Substitutions in a nanobody against a Clostridium DUF5050 protein

The target is a DUF5050 domain-containing protein from Clostridium, possibly a single domain of it: MKVDGTQKQKLSNFSVNSFVPYSGQILAFNSSDNNNLYSIDLKDLSTKRLEVMNGEDMKIFNGTIYFINVTNNRHLSKMTVDLATPKVSFNDFSDYEVNE

The starting nanobody, numbered sequentially along the chain: EVQLQASGGGFVQPGGSLRLSCAASGYTYSFYYMGWFRQAPGKEREFVSAIDLKGGDETYYADSVKGRFTISRDNSKNTVYLQMNSLRAEDTATYYCAPLLLRISGSAPELVVYWGQGTQVTVSS

Folding the sequences together gives this model.
């Protein structure tokens, strides 16, 4: 891992449409697998599909994970991820999609 | 190509403070996040902190450093800082800065990280 000078390291064997750092891992929507939600563990680069869904444009704002839920008419949605269980849940969109 | 220079390490007493800097050049407008990671001898690399470079500067911290470390960036220079306060012996490690980005390789984007050379932080017990 440590070398003289800058070294590039590929973190996934799949394409990604969006990602965020999260609890020592990376959460990503895997564009090679129907935009399902995956985690990538930064310690060993292992990957895991966390949830079957179709999401885009994942971001975190004030500690909350937001994304575009392609399955639900591309509405803005937010989600909660518990990596220990694991468990993913996402709420119906907030009023922000309607009232902006 | 990406070039990284991490600096600001040193020797400090417990309870003291240090500020690390990471200056980046190359495809810096392609960076999504800049992260700090650390590795103590005989241990695996662990995440310390990250900052969102593409939006509202959302920050991320490992539980072990929350409330003690603060990540920030220089608006004009592609430099990211890690202010480390209330340092403890267990913070002793080599600290690495590492941008995270999507890079086109062939016809598809791949998720990559670039690792710079580390800077040593030593907190005496």
């Amino acid at each position: 891992m440590k070398v003289d000078g800058t070294q590039k390291q590929k973190l996934s064997n799949f394409s990604v449409n969006s990602f965020v750092p999260y609890s020592g891992q990376i959460l990503a929507f895997n564009s090679s697998d129907n935009n399902n939600l995956y985690s990538i563990d930064l310690k060993d680069l292992s990957t895991k599909r966390l949830e079957v869904m179709n999401g885009e444009d994942m971001k975190i704002f004030n500690g909350t994970i937001y994304f575009i839920n392609v399955t639900n008419n591309r509405h803005l949605s937010k989600m909660t991820v518990d990596l220990a269980t694991p468990k993913v849940s996402f709420n119906d969109f907030s009023d922000y999609e309607v009232n902006e | 190509e990406v070039q990284l220079q991490a600096s600001g390490g040193g020797f400090v007493q417990p309870g003291g403070s240090l500020r690390l800097s990471c200056a980046a050049s190359g495809y810096t407008y392609s960076f999504y996040y800049m992260g700090w990671f650390r590795q103590a001898p005989g241990k695996e690399r662990e995440f310390v902190s990250a900052i969102d470079l593409k939006g509202g500067d959302e920050t991320y911290y490992a539980d072990s450093v929350k409330g003690r470390f603060t990540i920030s960036r220089d608006n004009s220079k592609n430099t990211v800082y890690l202010q480390m306060n209330s340092l403890r012996a267990e913070d002793t490690a080599t600290y690495y800065c590492a941008p995270l980005l999507l890079r086109i390789s062939g016809s598809a984007p791949e998720l990559v990280v670039y690792w710079g050379q580390g800077t040593q932080v030593t907190v005496s017990s």

All structures and binding effects here are computed predictions, not measurements.

The first variant is E58D, in CDR2. Binder Glu58 rests against target Ile60 and Phe61 and hydrogen-bonds to the backbone of Asn62 and Gly63. Predicted binding strength for E58D is higher than for the starting design, and it becomes the parent. Asp58 keeps the packing and now bonds to the backbone of Phe61 and Asn62, which may suit a shorter acid.

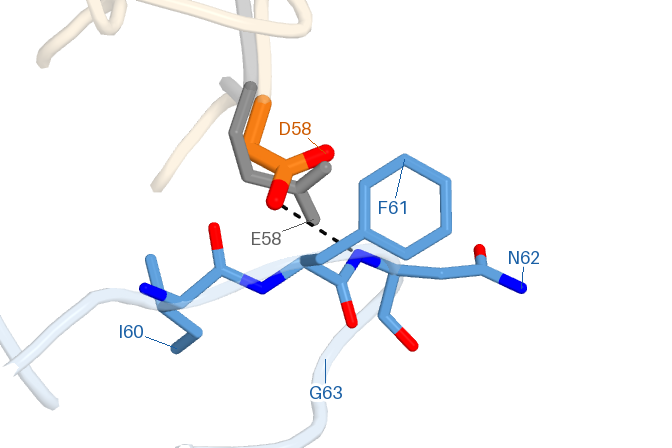
E58D beside target Ile60, Phe61, Asn62 and Gly63, with the old side chain gray, the new one orange and target residues blue. Here and below, any dashes link polar atoms that lie close in one sampled model; only those that persist from model to model count as bonds in the text.

E110D shortens a CDR3 glutamate that lies along target Lys10 and forms a salt bridge with it. The variant's predicted affinity sinks far below the parent's, and it is dropped. The model cannot place this binder reliably, so there are no contacts to explain the loss.

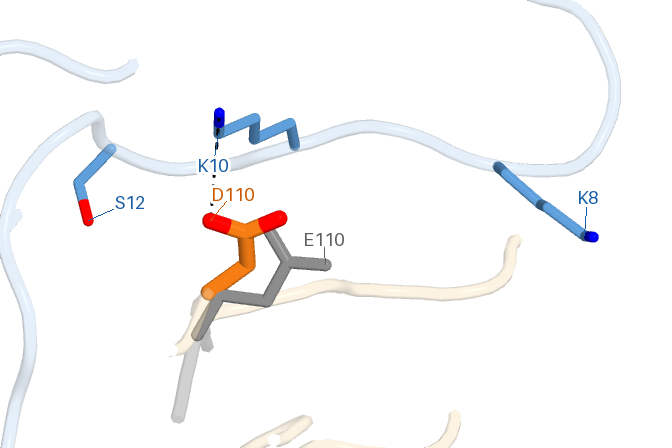
E110D with target Lys8, Lys10 and Ser12.

V113L enlarges a CDR3 valine that pairs backbone to backbone with target Gln9 and nestles against Gln9 and Leu11. Following V113L, modelled binding is greatly reduced, so the parent stays. Leu113 keeps the backbone bond, but its side chain leaves both neighbors for target Leu45. Leucine may fit poorly here, and it lacks valine's strand-favoring beta branch.

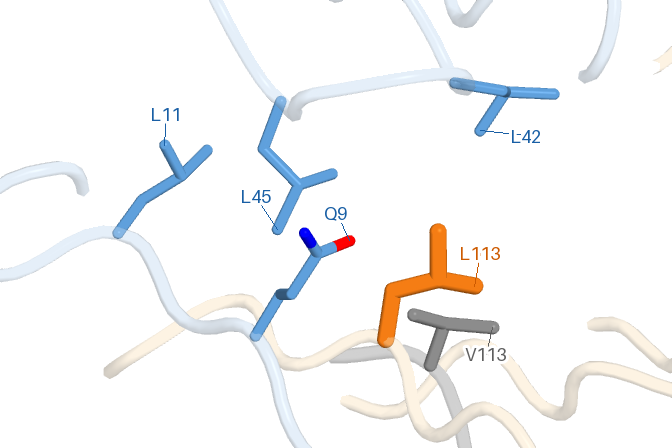
V113L with target Gln9, Leu11, Leu42 and Leu45.

E110P puts proline in place of the binder's salt-bridge partner for target Lys10. When E110P is applied, binding is expected to weaken sharply, and the substitution is discarded. Pro110 only grazes target Ser12, Phe14, Ser15 and Val16. The salt bridge is gone, but the ring may also constrain the backbone just where CDR3 starts to pair with the target.

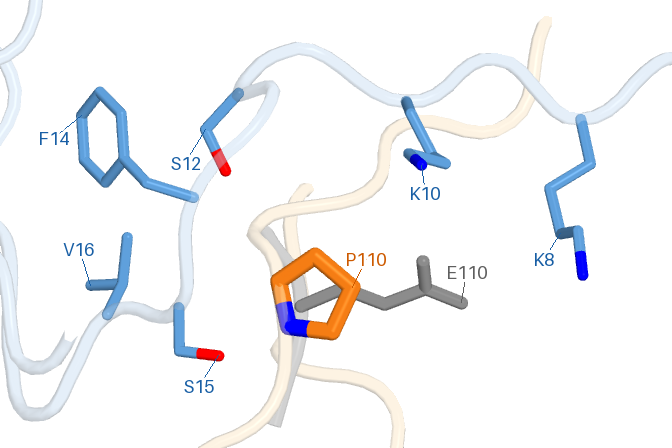
E110P with target Lys10, Ser12, Phe14, Ser15 and Val16.

Y32T/E110D replaces a CDR1 tyrosine that leans on target Phe19 and again shortens the glutamate at target Lys10. Computed binding strength is far lower than for the parent, which is kept. Thr32 hardly reaches Phe19. Asp110 does form the salt bridge, but binder Pro109 trades its backbone bond with target Val16 for one to Ser15. Since E110D fares badly alone, it could account for the loss.

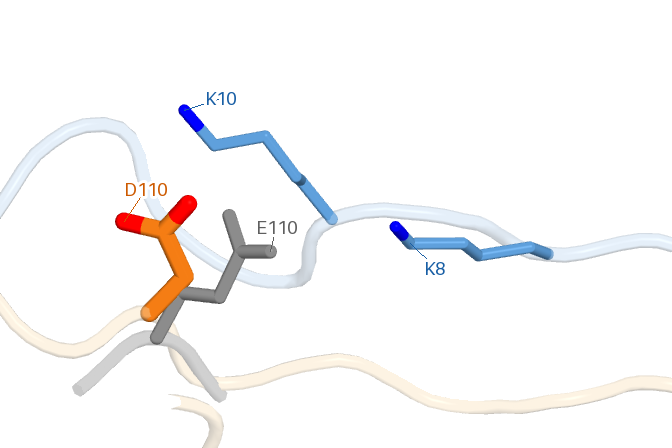
E110D with target Lys8 and Lys10.

D58E/R103E restores the original glutamate where binder Asp58 meets target Ile60, Phe61 and Asn62, and reverses the charge of CDR3 Arg103, which sits near target Lys8. The variant's predicted affinity rises above the parent's, and it becomes the new parent. Glu58 contacts Ile60 and the Gly63 backbone, while Glu103 forms a salt bridge with Lys8. This sequence differs from the start only by R103E, so the likely source of the gain is repulsion turned into attraction.

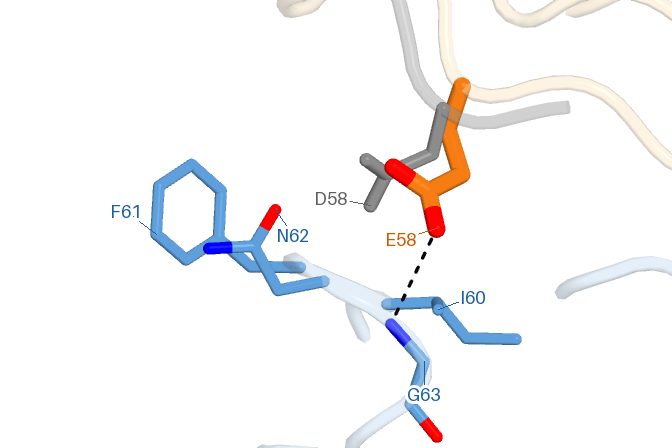
D58E with target Ile60, Phe61, Asn62 and Gly63.

V113L is applied to this parent, where binder Val113 still sits against target Gln9 and Leu11. Following the substitution, predicted binding is again much reduced, and it is not kept. Leu113 holds the backbone bond and touches Leu11 but loses its packing with Gln9, and binder Val112 lets go of target Lys10. The larger side chain probably disturbs the paired strands.

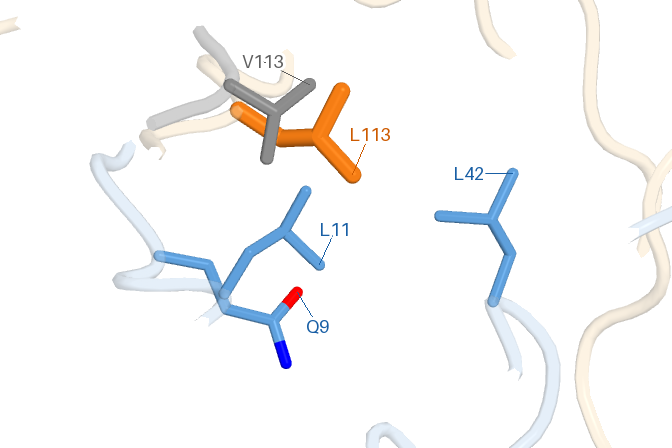
V113L with target Gln9, Leu11 and Leu42.

L100I/L101F changes adjacent CDR3 leucines: Leu100 rests on target Phe19, and Leu101 only brushes it. With both applied, binding is expected to weaken greatly, and the parent stands. Ile100 still meets Phe19, and Phe101 remains marginal. The contacts do not explain the loss, and neither substitution can be singled out.

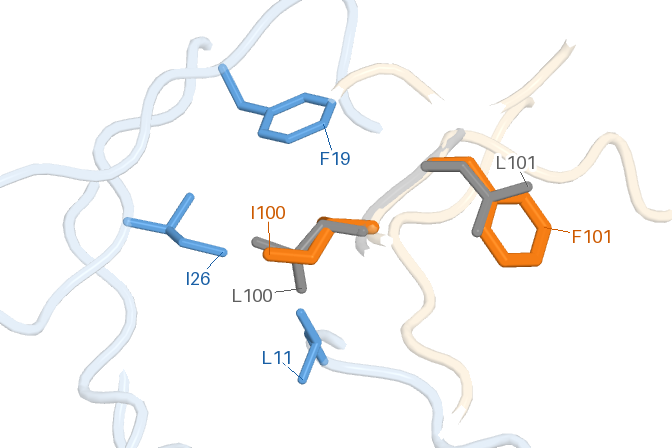
L100I/L101F with target Leu11, Phe19 and Ile26.

L100Y/S107N replaces the same leucine on target Phe19, along with a CDR3 serine that has no lasting target contact. Modelled binding strength is lower than for the parent, and the pair is dropped. Tyr100 reaches target Ile26 as well as Phe19, and Asn107 stays clear of the target. However, binder Phe47 loses target Leu42, and binder Glu58 loses Ile60 and Gly63. The ring may gain local contact at the cost of fit elsewhere.

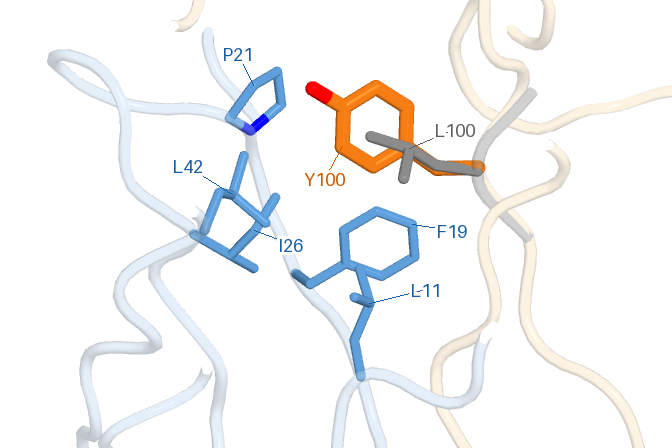
L100Y with target Leu11, Phe19, Pro21, Ile26 and Leu42.

E110D/V113L combines substitutions at the binder's contacts with target Lys10 and with Gln9 and Leu11. Its predicted affinity falls far below the parent's, so neither is carried forward. Asp110 keeps the salt bridge, Leu113 again loses packing with Gln9, and the backbone bond from binder Pro109 to target Val16 disappears. Each substitution is unfavorable alone, and combining them offers no rescue.

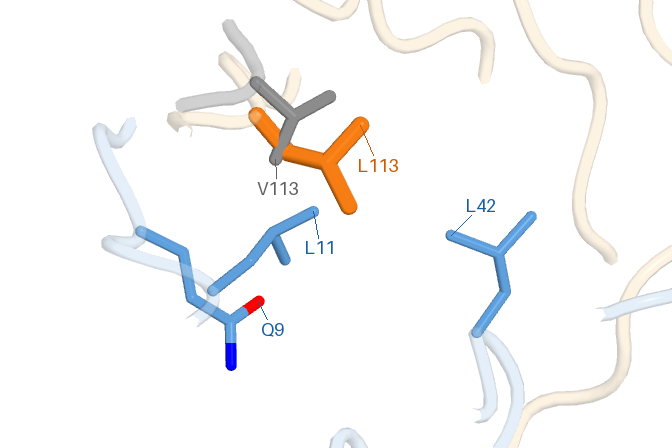
V113L with target Gln9, Leu11 and Leu42.

L111W/Y114L alters two CDR3 residues. Leu111 pairs with the backbone of target Leu11 and sits among Leu11, Val16, Phe19 and Ile26, while Tyr114 lies against target Thr6 and Lys8. Following these substitutions, computed binding is reduced, and the parent is retained. Trp111 keeps the backbone bond but trades packing with Leu11 and Val16 for Ile40, and Leu114 touches only Lys8. The binder shifts, and its Tyr33, Phe37 and Phe47 each lose a contact. Tryptophan may be too bulky, although the two effects are not separated.

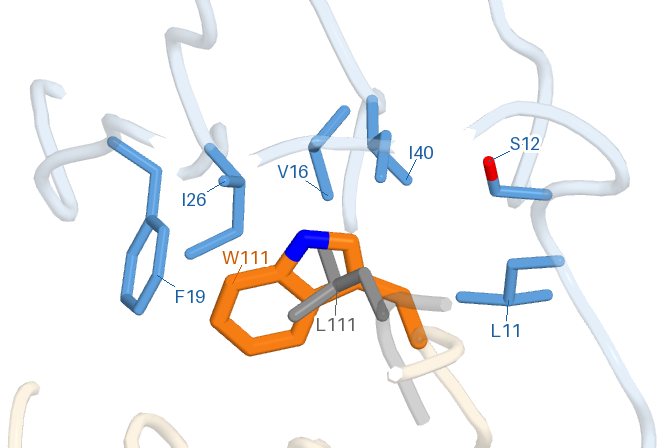
L111W with target Leu11, Val16, Phe19, Ile26 and Ile40.

L100Y now replaces the binder leucine on target Phe19 by itself. When it is applied, binding is predicted to weaken, and it is set aside. Tyr100 again adds target Ile26, and binder Phe47 again loses target Leu42. Tyrosine alone is thus enough for a loss, perhaps by unsettling the nanobody's framework contact.

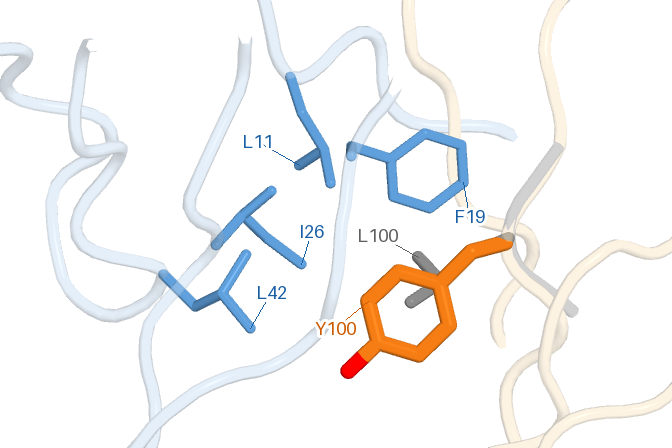
L100Y with target Leu11, Phe19, Ile26 and Leu42.

Y32T alone removes the CDR1 ring that leans on target Phe19. Predicted binding strength is about level with the parent, which is kept. Thr32 still contacts Phe19, so the ring seems dispensable. This supports E110D as the main cause of the earlier Y32T/E110D loss.

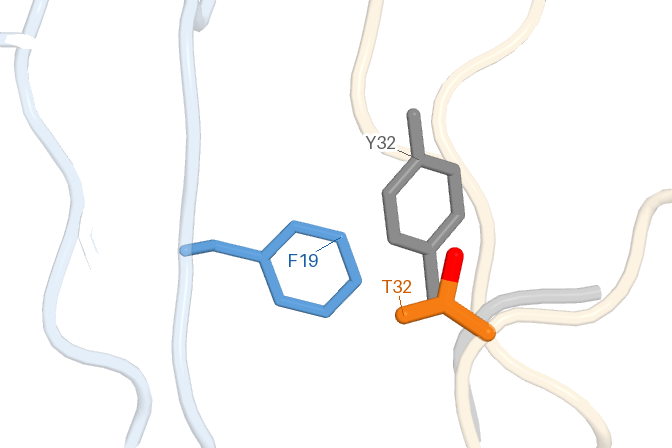
Y32T with target Phe19.

E110T swaps the binder glutamate paired with target Lys10 for a neutral, beta-branched residue. The variant's modelled affinity stays roughly level with the parent's, and Glu110 is retained. Thr110 only skims Lys10, Ser12, Phe14 and Ser15, while binder Leu111 gains a backbone hydrogen bond to target Ser12. The salt bridge therefore appears optional. Backbone preference may matter more, since threonine suits extended strands better than aspartate or proline does.

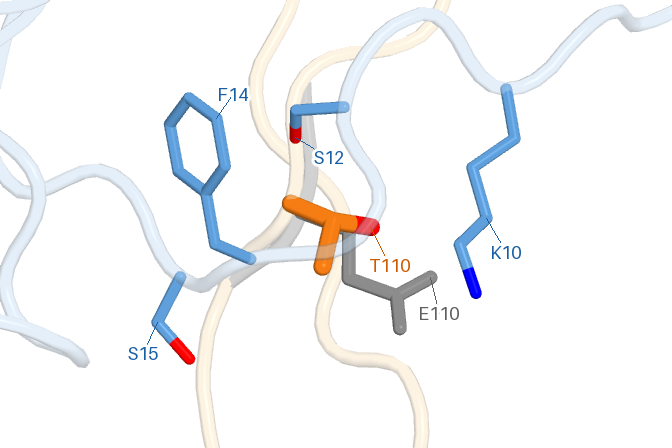
E110T with target Lys10, Ser12, Phe14 and Ser15.

V113P replaces the binder valine that pairs with target Gln9 and touches Leu11. Following V113P, predicted binding is drastically reduced, and the variant is dropped. No reliable bound arrangement emerges. Proline has no backbone NH to donate, so it plausibly breaks the strand pairing.

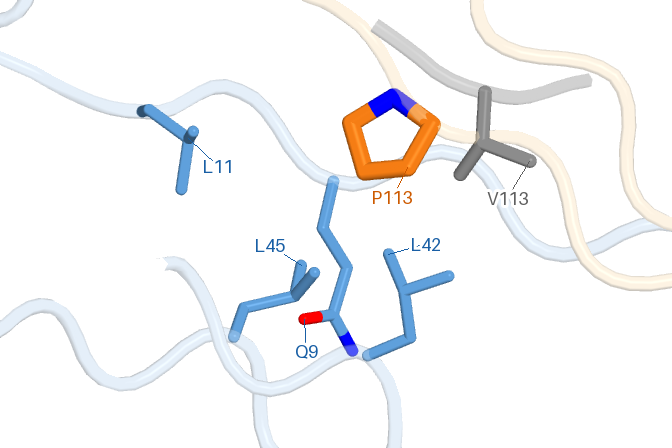
V113P with target Gln9, Leu11, Leu42 and Leu45.

L100V/V113T shrinks the binder leucine on target Phe19 and puts a hydroxyl on the side chain facing target Gln9 and Leu11. With these applied, binding is expected to weaken sharply, so the parent stays. Val100 touches Leu11, Phe19 and Ile26, and Thr113 keeps the valine's contacts, but binder Tyr33, Phe47 and Glu58 lose target Phe19, Leu42 and Ile60, respectively. A polar group beside Leu11 may be costly, though either substitution could be responsible.

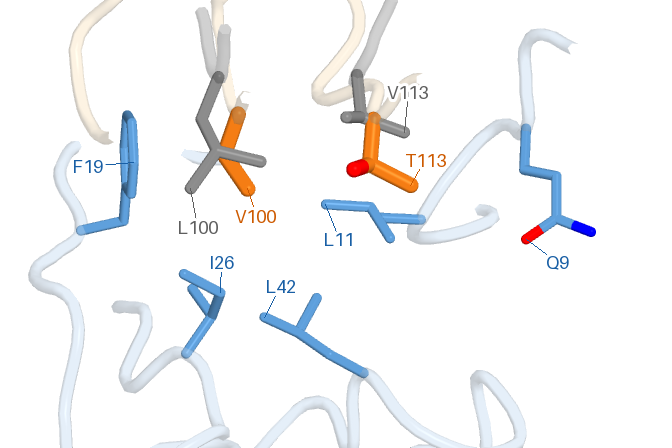
L100V/V113T with target Gln9, Leu11, Phe19, Ile26 and Leu42.

Y33W/L111V enlarges a CDR1 tyrosine lying across target Phe19, Val20 and Pro21, and trims the CDR3 leucine among target Leu11, Val16, Phe19 and Ile26. Computed binding strength is far lower than for the parent, and both are discarded. Trp33 keeps only Pro21 and picks up target Leu42, while Val111 no longer reaches Ile26. Binder Glu58 and Tyr60 also lose target Ile60. Poorer hydrophobic fit at either site could explain the result.

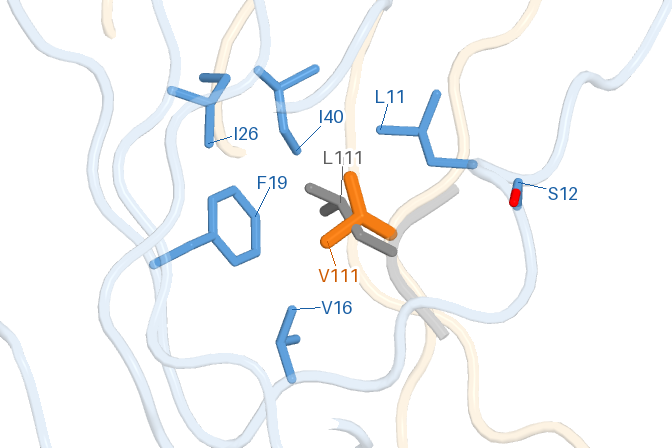
L111V with target Leu11, Val16, Phe19 and Ile26.

L100I/Y114D changes the binder leucine on target Phe19 and the tyrosine against target Thr6 and Lys8. Its predicted affinity drops far below the parent's, and it is not kept. Ile100 makes only glancing contact with Leu11, Phe19 and Ile26. Asp114 touches Lys8 without forming a salt bridge and loses Thr6. Lost packing is a plausible cause, but its share at each position is unresolved.

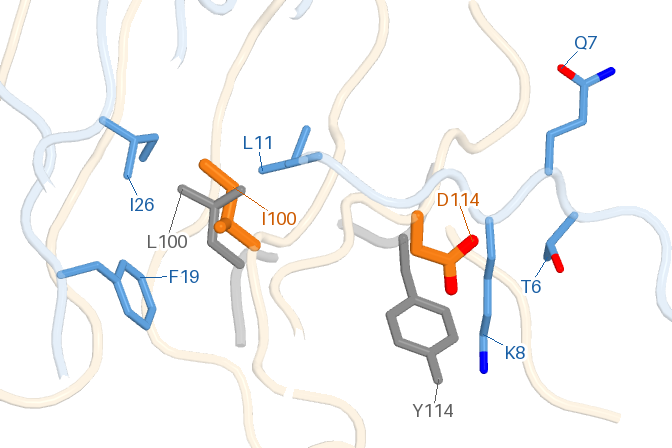
L100I/Y114D with target Thr6, Lys8, Leu11, Phe19 and Ile26.

The best design is the D58E/R103E variant, whose only net change is R103E. It is predicted to bind far better than the start, with moderate confidence in the modelled interface: EVQLQASGGGFVQPGGSLRLSCAASGYTYSFYYMGWFRQAPGKEREFVSAIDLKGGDETYYADSVKGRFTISRDNSKNTVYLQMNSLRAEDTATYYCAPLLLEISGSAPELVVYWGQGTQVTVSS

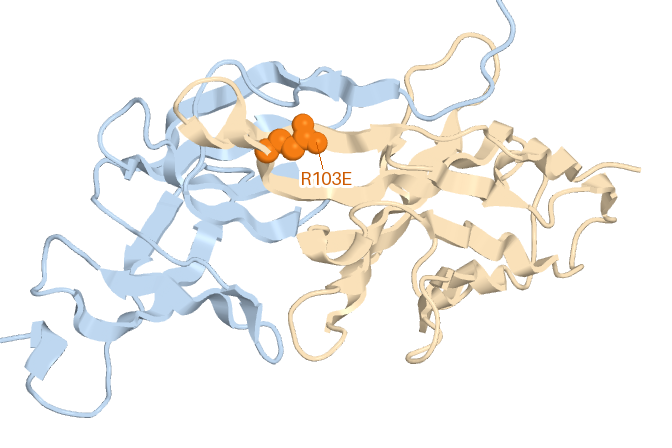
The final complex, with the target pale blue, the binder pale orange and the changed side chain, Glu103, as orange spheres.

The predictions favor a binder that lays an extended strand along the target, with binder Leu111, Val113 and Trp115 bonding to the backbone of target Leu11, Gln9 and Gln7. Valine is preferred at binder position 113, where leucine and proline are heavily penalized. Position 103 favors an acid over arginine, facing target Lys8. Position 110 accepts glutamate or threonine, but aspartate and proline are best avoided.

The target's hydrophobic patch of Leu11, Val16, Phe19 and Ile26 appears to suit binder leucines at 100, 102 and 111. Tyrosine at 100 is disfavored, and the other replacements at 100 and 111 also lower predicted binding, though only tested in pairs. The same caveat applies to keeping binder Tyr33 over target Phe19 to Pro21, and binder Tyr114 against target Thr6 and Lys8. At the edges, binder position 32 tolerates threonine, and either acid at 58 can reach the target backbone near Asn62. Extra local contacts are not favored when they come with a looser fit across the rest of the interface.